A nanobody against Immunity protein 8

The target is Immunity protein 8 of a polymorphic toxin system from Gammaproteobacteria.

Target sequence: MYARVKNIMSPDLDYGSFPDDPENCCVLIEVEIGPSESKGAEVFSFEVVTPAVVKSLPAPSWLRGYLLLPEFSWAGIEEAVNNLVAQCTGSDWGEVSNKLSRTLGWEFEGYEPHAT

Starting nanobody: QVQLQESGGGLVQAGGSLRLSCKASGISVSEALMTWYRQAPGKERELVALIAALGYIRTVDSVKGRFTISRDNVQNTVYLEMNNLKPEDTAVYYCNAYLTPKARRYWGQGTQVTVSS

The two are predicted to dock like this:
């Protein structure tokens, strides 16, 4: 099973626009990813950060759910997400989505099905 | 568990000031991307200002210089200082928290801000 990116957006920045300083920013990104052969998708997310923002962190710091780019670009985000998705294959969507969630925030992370 | 409680809204005359508060419980505001949104009647909800867990701050152009977001980690509260208020600032203001990497998002109930001319 292969996955495909169905949509990329930010709740805080219009697609195609730029933050005030593309070399010093932190932007929440949401991506809709689902099986290539179906219309369905689930929401994954991460924050794009630039080196200037990371330099101001208290150190040492553990980081997960961030994409480090030298500067903000929608093209760079799309390339990074498409490359990740291309590597996350499996027998079913459960396997694929678990692989994606190792890197991305996943809307169903930590969901525990009820016992029946 | 996680709750966000907005307060500080009300009726104010144009040119006036308000300070909104978003008190969090069940999470630390220092570990979340904290965002103020607003929604006027018949309009889409829009970003006002944010403060990332990493300390990055963004304020949208329409309120830049008038609104300031800040965070008090001891009180576990995020503030929106609103100065020189205009009738077009009239909206329900919502606090939102996003937790990386858990990808959990939480909303407050909102607080009404009404600016009379």
């Amino acid at each position: 099973m292969y996955a495909r990116v169905k949509n990329i957006m930010s709740p805080d920045l219009d697609y195609g626009s730029f933050p005030d300083d593309p070399e010093n920013c932190c932007v929440l990104i949401e991506v809709e990813i689902g099986p290539s052969e179906s219309k369905g998708a689930e929401v994954f997310s991460f924050e794009v950060v630039t080196p200037a923002v990371v330099k101001s962190l208290p150190a040492p710091s553990w980081l997960r759910g961030y994409l480090l780019l030298p500067e903000f670009s929608w093209a760079g985000i799309e390339e990074a997400v498409n490359n990740l998705v291309a590597q996350c294959t499996g027998s079913d969507w459960g396997e694929v989505s678990n692989k994606l969630s190792r890197t991305l925030g996943w809307e169903f992370e930590g969901y525990e099905p009820h016992a029946t | 568990q996680v709750q966000l409680q907005e307060s500080g809204g009300g009726l104010v005359q144009a040119g006036g000031s308000l300070r909104l508060s978003c008190k969090a419980s069940g999470i630390s505001v220092s570990e979340a991307l904290m965002t103020w949104y607003r929604q006027a009647p018949g309009k889409e909800r829009e970003l006002v200002a944010l403060i990332a867990a990493l300390g990055y701050i963004r304020t949208v152009d329409s309120v830049k210089g008038r609104f300031t977001i800040s965070r008090d980690n001891v009180q576990n509260t995020v503030y929106l200082e609103m100065n020189n208020l205009k009738p077009e600032d009239t909206a329900v203001y919502y606090c939102n928290a996003y937790l990386t990497p858990k990808a959990r998002r939480y909303w407050g109930q909102g607080t009404q801000v009404t600016v009379s001319s």

The site is a face of strands carrying target Cys26, Leu28, Glu30, Ser45 and Glu47, bordered by loops containing Asp12 and Trp106. Numbering is sequential along each chain, rather than by an antibody scheme.

All structures and binding effects here, however plausible, are computed rather than measured. Each variant makes one replacement in the baseline, the best nanobody so far.

Is p.Leu33Lys, in CDR1, predicted to weaken or strengthen binding? Result: it weakens it. Binder Leu33 rests against target Leu28, a natural hydrophobic pairing. The lysine variant has no reliable modelled pose, so contacts cannot explain the loss. Leucine stays.

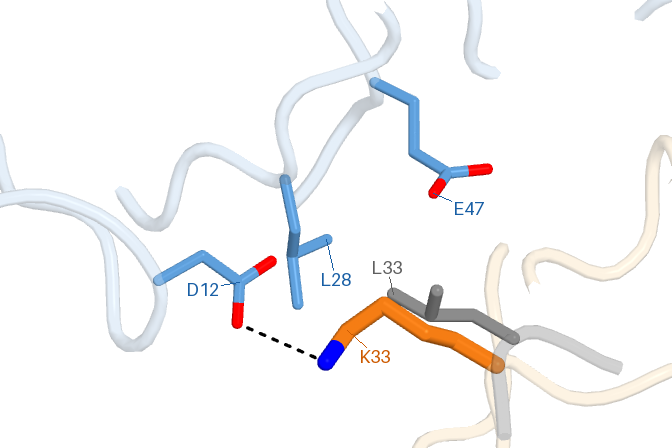
The p.Leu33Lys replacement near target Asp12, Leu28 and Glu47, with the old side chain gray, the new one orange and target residues blue. In every panel, a dashed line is a polar contact in that particular model; a bond that most other predictions lack is treated as absent in the text.

For predicted binding, is p.Leu50Tyr, in CDR2, an upgrade or a downgrade? Result: a large downgrade. Binder Leu50 lies against target Asp12. With the bulkier tyrosine, the nanobody cannot be placed with confidence, leaving the cause open. The baseline stands.

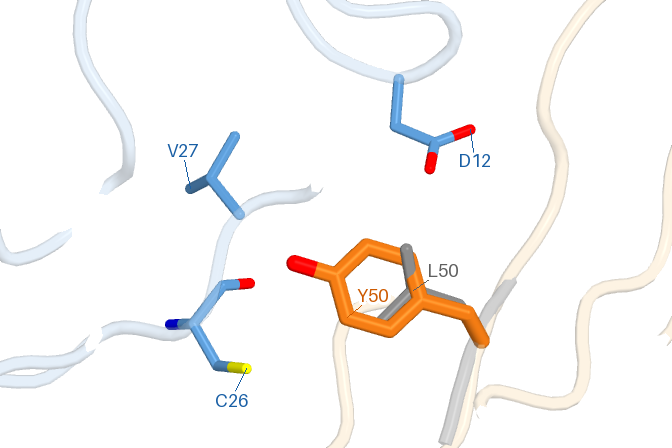
The p.Leu50Tyr variant laid onto the earlier pose, near target Asp12, Cys26 and Val27.

Might p.Pro101His, in CDR3, be expected to bind more poorly? Result: no, it should bind better. Binder Pro101 touches target Arg64, whereas histidine forms a backbone-to-backbone hydrogen bond with target Trp106. Proline lacks an amide hydrogen and restricts its backbone, so removing it may matter as much as adding histidine.

The neighbours adjust too. Binder Tyr98 switches its hydrogen bond from target Ser45 to Glu30, and binder Thr100 leaves target Gly65 and Tyr66, gaining a backbone hydrogen bond to Ser45. His101 joins the baseline.

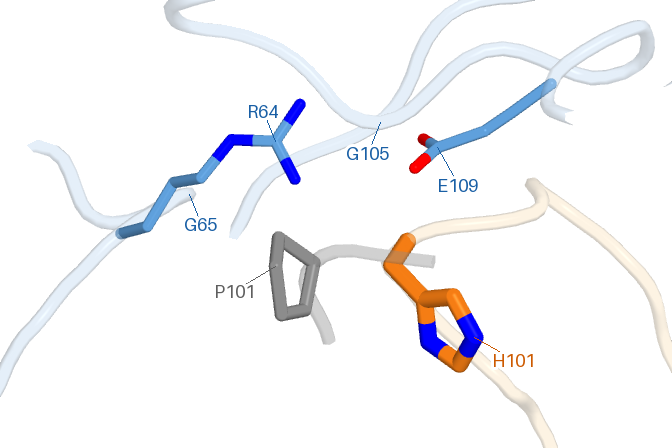
The p.Pro101His replacement near target Arg64, Gly65, Gly105 and Glu109.

In what direction, if any, would p.Tyr56Ile, in CDR2, move predicted binding? Result: downward. Binder Tyr56 covers target Cys25, Cys26 and Val53. Isoleucine keeps the latter two and reaches Leu57 but loses Cys25, suggesting that the broad ring fits this patch better. Tyrosine stays.

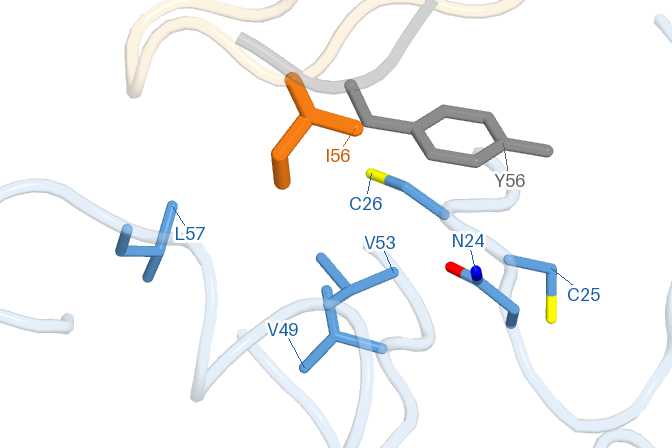
The p.Tyr56Ile replacement near target Cys25, Cys26, Val53 and Leu57.

With His101 present, is p.Leu33Lys predicted to improve binding, or is it a liability? Result: it improves binding greatly. Like leucine, lysine touches target Leu28, but its positive tip adds a salt bridge to Asp12. Binder Tyr37 loses its hydrogen bond to Asp12, while binder Lys64 gains a salt bridge to target Asp20.

Only His101 separates this from the earlier lysine variant, so the rearranged CDR3 may support a pose in which lysine can reach the acid. Lys33 is carried forward.

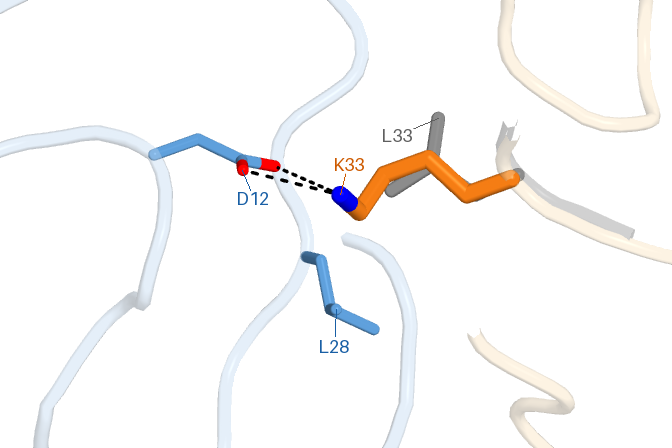
The p.Leu33Lys replacement near target Asp12 and Leu28.

Would ordering p.Arg105Tyr, in CDR3, give us a better predicted binder than we have now? Result: no, a much worse one. Binder Arg105 forms a salt bridge with target Glu30, while tyrosine finds no lasting contact. Losing the charge pair is the likely cost, and arginine remains.

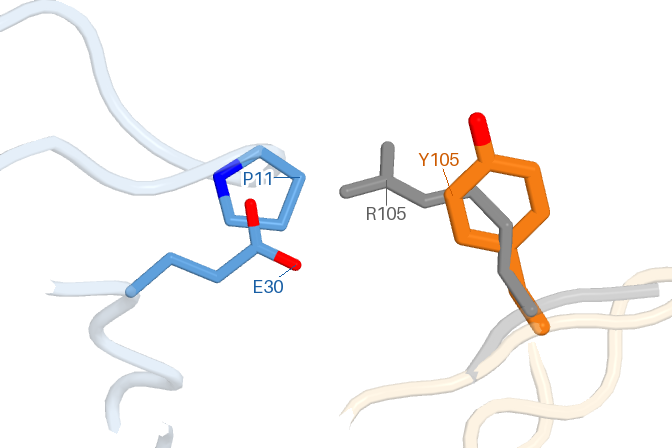
The p.Arg105Tyr replacement near target Pro11 and Glu30.

Is p.Tyr56His expected to weaken or strengthen binding? Result: it weakens it sharply. Histidine offers a smaller, more polar ring where binder Tyr56 covers target Cys25, Cys26 and Val53. No trustworthy pose emerges, so a poorer fit is only a guess. The baseline holds.

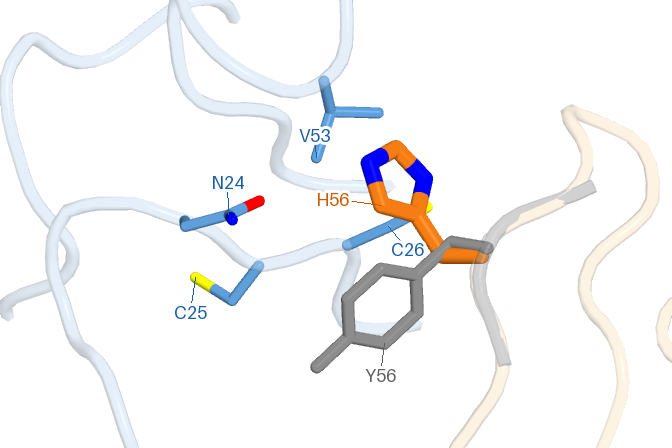
The p.Tyr56His variant laid onto the earlier pose, near target Asn24, Cys25, Cys26 and Val53.

With Lys33 and His101 present, is p.Leu50Tyr a predicted upgrade or downgrade? Result: an upgrade. Tyrosine keeps leucine's contact with target Asp12 and adds a hydrogen bond to the backbone of Cys26. Binder Tyr56 also gains one, to the backbone of target Asn24, while binder Lys33 loses packing against Asp12 but keeps its salt bridge.

The two earlier replacements may settle the nanobody where the tyrosine's hydroxyl can find a partner. Tyr50 enters the baseline.

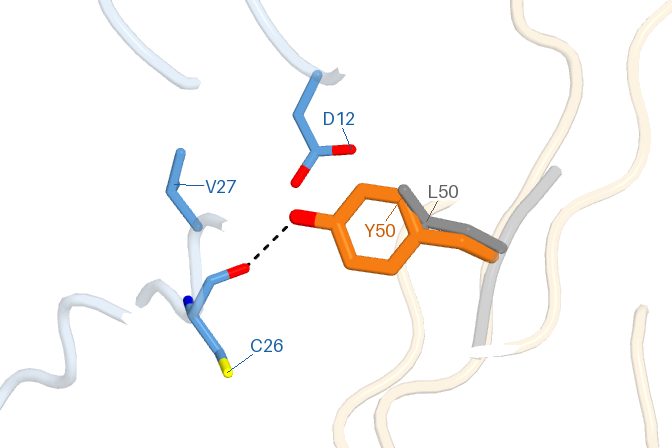
The p.Leu50Tyr replacement near target Asp12, Cys26 and Val27.

Might p.Tyr50Ile be expected to bind more poorly? Result: yes, poorer binding is expected. Isoleucine still touches target Asp12, and binder Lys33 regains its packing there, but a hydrocarbon side chain cannot supply the hydrogen bond to Cys26. That probably accounts for the drop, and tyrosine is kept.

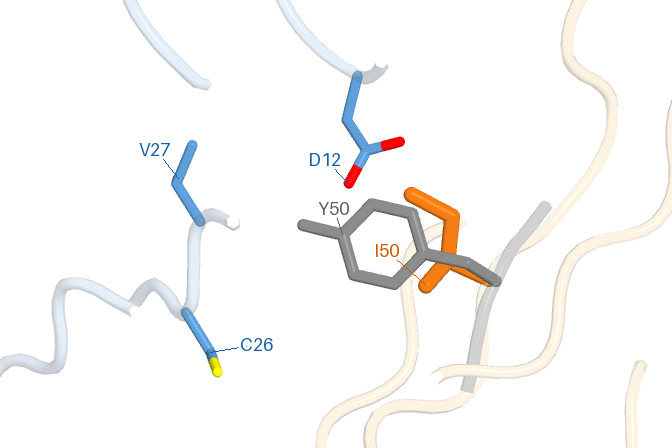
The p.Tyr50Ile replacement near target Asp12, Cys26 and Val27.

Which way, if at all, would p.Tyr50Trp move predicted binding? Result: steeply downward. Tryptophan preserves the contact with target Asp12 but not the bond to Cys26, and binder Arg58 loses its hydrogen bond to the Asp12 backbone. An aromatic ring alone seems insufficient, and this larger one may disturb its neighbour. Tyr50 stays.

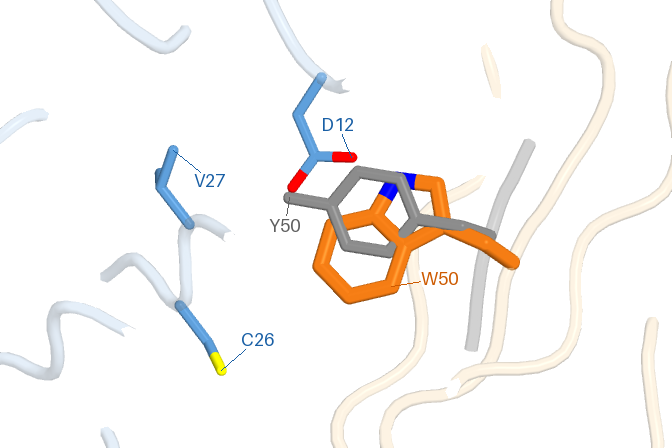
The p.Tyr50Trp replacement near target Asp12, Cys26 and Val27.

Is p.Tyr50Asp predicted to help binding, or is it a liability? Result: a serious liability. Both tyrosine contacts give way to a negative charge close to target Asp12, where repulsion is likely. Farther off, binder Thr100 loses its hydrogen bond to target Glu47, and binder Arg105 its salt bridge to Glu30. The baseline is unchanged.

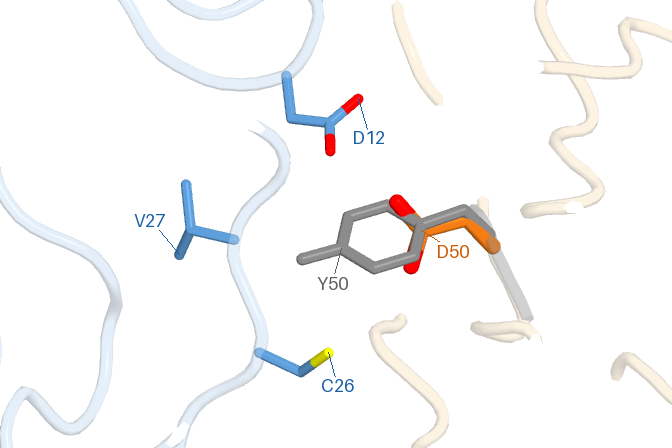
The p.Tyr50Asp replacement near target Asp12, Cys26 and Val27.

Would ordering p.Tyr56Ile on the present baseline give us a better predicted binder? Result: no, a far worse one. Isoleucine retains target Cys26 and Val53 but gives up both Cys25 and the hydrogen bond to the Asn24 backbone. Tyrosine now has more to lose, which may explain the steeper fall, and it stays.

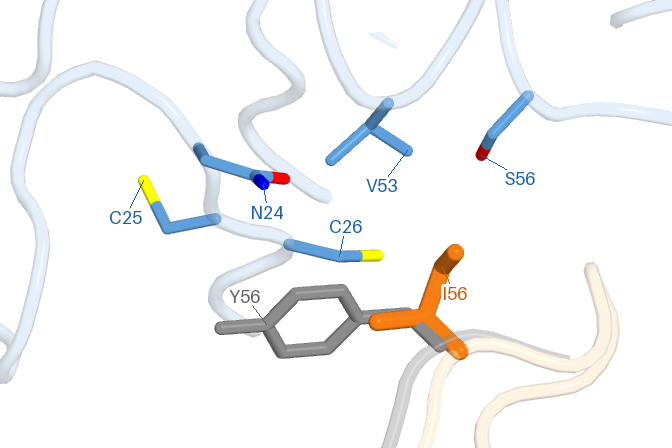
The p.Tyr56Ile replacement near target Asn24, Cys25, Cys26 and Val53.

Should p.Tyr98Ile, in CDR3, weaken or strengthen modelled binding? Result: it weakens it greatly. Binder Tyr98 spans target Leu28, Glu30 and Ser45 and hydrogen-bonds to Glu30, whereas isoleucine reaches only Leu28. Binder Thr100 also loses its hydrogen bond to target Glu47, and new bonds from binder His101 and Lys102 apparently cannot compensate. Tyr98 remains.

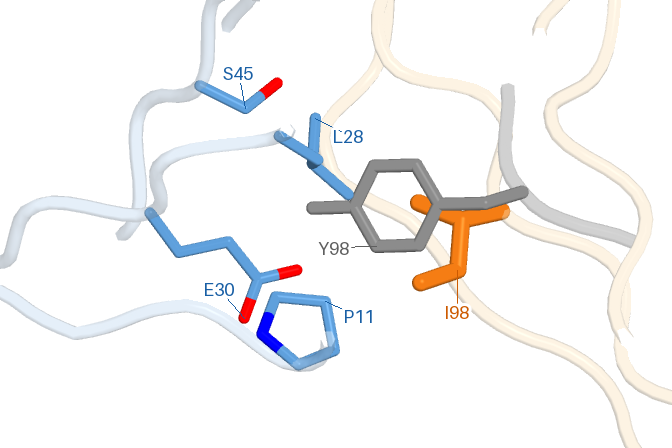
The p.Tyr98Ile replacement near target Leu28, Glu30 and Ser45.

For predicted binding, is p.Tyr50Ser an upgrade or a downgrade? Result: a major downgrade. Serine has a hydroxyl but seems too short to deliver it, holding neither target Asp12 nor Cys26. The hydrogen bond from binder Thr100 to target Glu47 also disappears. Tyrosine is retained.

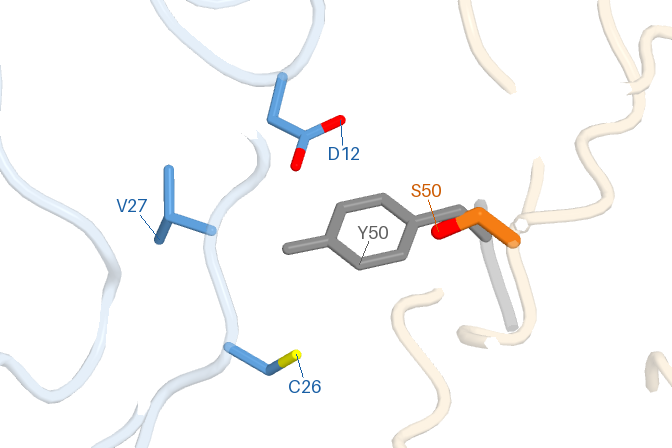
The p.Tyr50Ser replacement near target Asp12, Cys26 and Val27.

Might p.Thr100Asp, in CDR3, be expected to bind more poorly? Result: yes, far more poorly. Binder Thr100 sits against target Ser45 and Phe46 and hydrogen-bonds to Glu47. Aspartate keeps the backbone bond to Ser45 but sets an acid against Glu47, and binder His101 loses its bond to target Trp106. Repulsion plausibly unsettles the loop, and threonine stays.

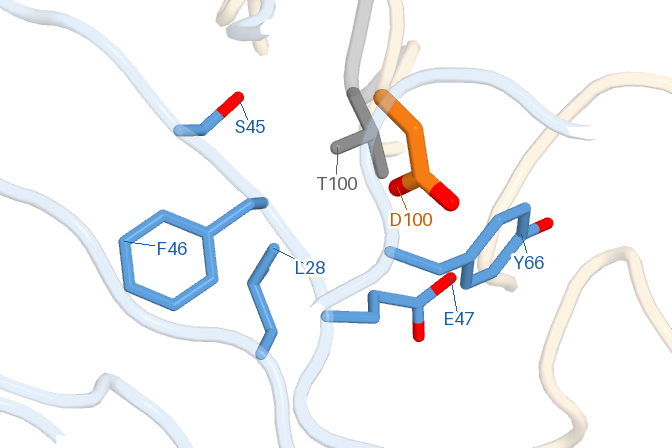
The p.Thr100Asp replacement near target Ser45, Phe46 and Glu47.

In what direction, if any, would p.Arg104Tyr, in CDR3, move predicted binding? Result: neither way; it stays about level. Binder Arg104 hydrogen-bonds to the backbone of target Glu107, while tyrosine makes no persistent contact. That bond appears to contribute little, and the baseline keeps arginine.

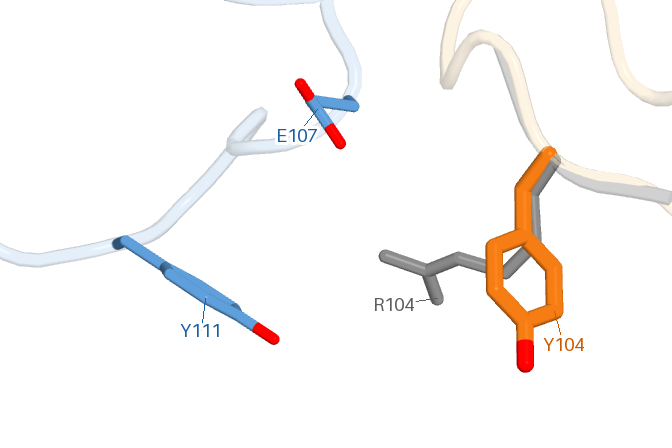
The p.Arg104Tyr replacement near target Glu107 and Tyr111.

The best design carries p.Leu33Lys, p.Leu50Tyr and p.Pro101His. It is predicted to bind far better than the starting nanobody, with a confidently modelled interface.

Final nanobody: QVQLQESGGGLVQAGGSLRLSCKASGISVSEAKMTWYRQAPGKERELVAYIAALGYIRTVDSVKGRFTISRDNVQNTVYLEMNNLKPEDTAVYYCNAYLTHKARRYWGQGTQVTVSS

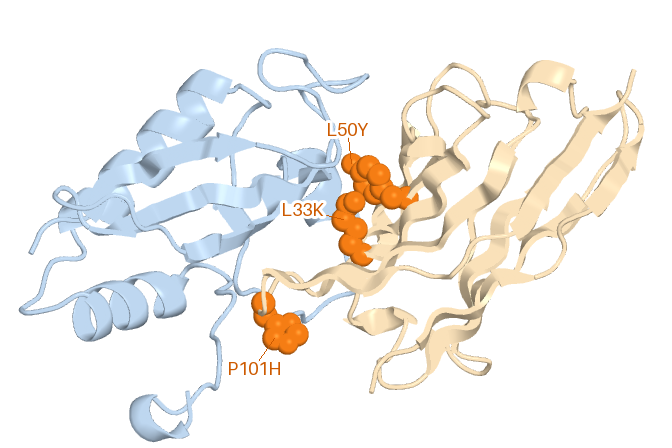
The whole final complex, with the target pale blue, the binder pale orange and side chains that differ from the start as orange spheres.

For this target, the predictions favor positive charges that pair with its acids: binder Lys33 with target Asp12, and binder Arg105 with target Glu30. They favor tyrosines at binder positions 50, 56 and 98, combining broad packing with hydrogen bonds to the target's Cys26 backbone, Asn24 backbone and Glu30, respectively. In CDR3, they favor a small neutral hydrogen-bond donor at 100, facing target Glu47, and a residue at 101 whose backbone can pair with target Trp106, as histidine's does. Binder position 104 appears more tolerant.

They disfavor acids at binder positions 50 and 100, smaller substitutes for the three tyrosines, and tryptophan at 50. Context matters as well: Lys33 is favored only once His101 is present, and Tyr50 only after both, so a replacement that fails on one baseline can be worth retrying on another.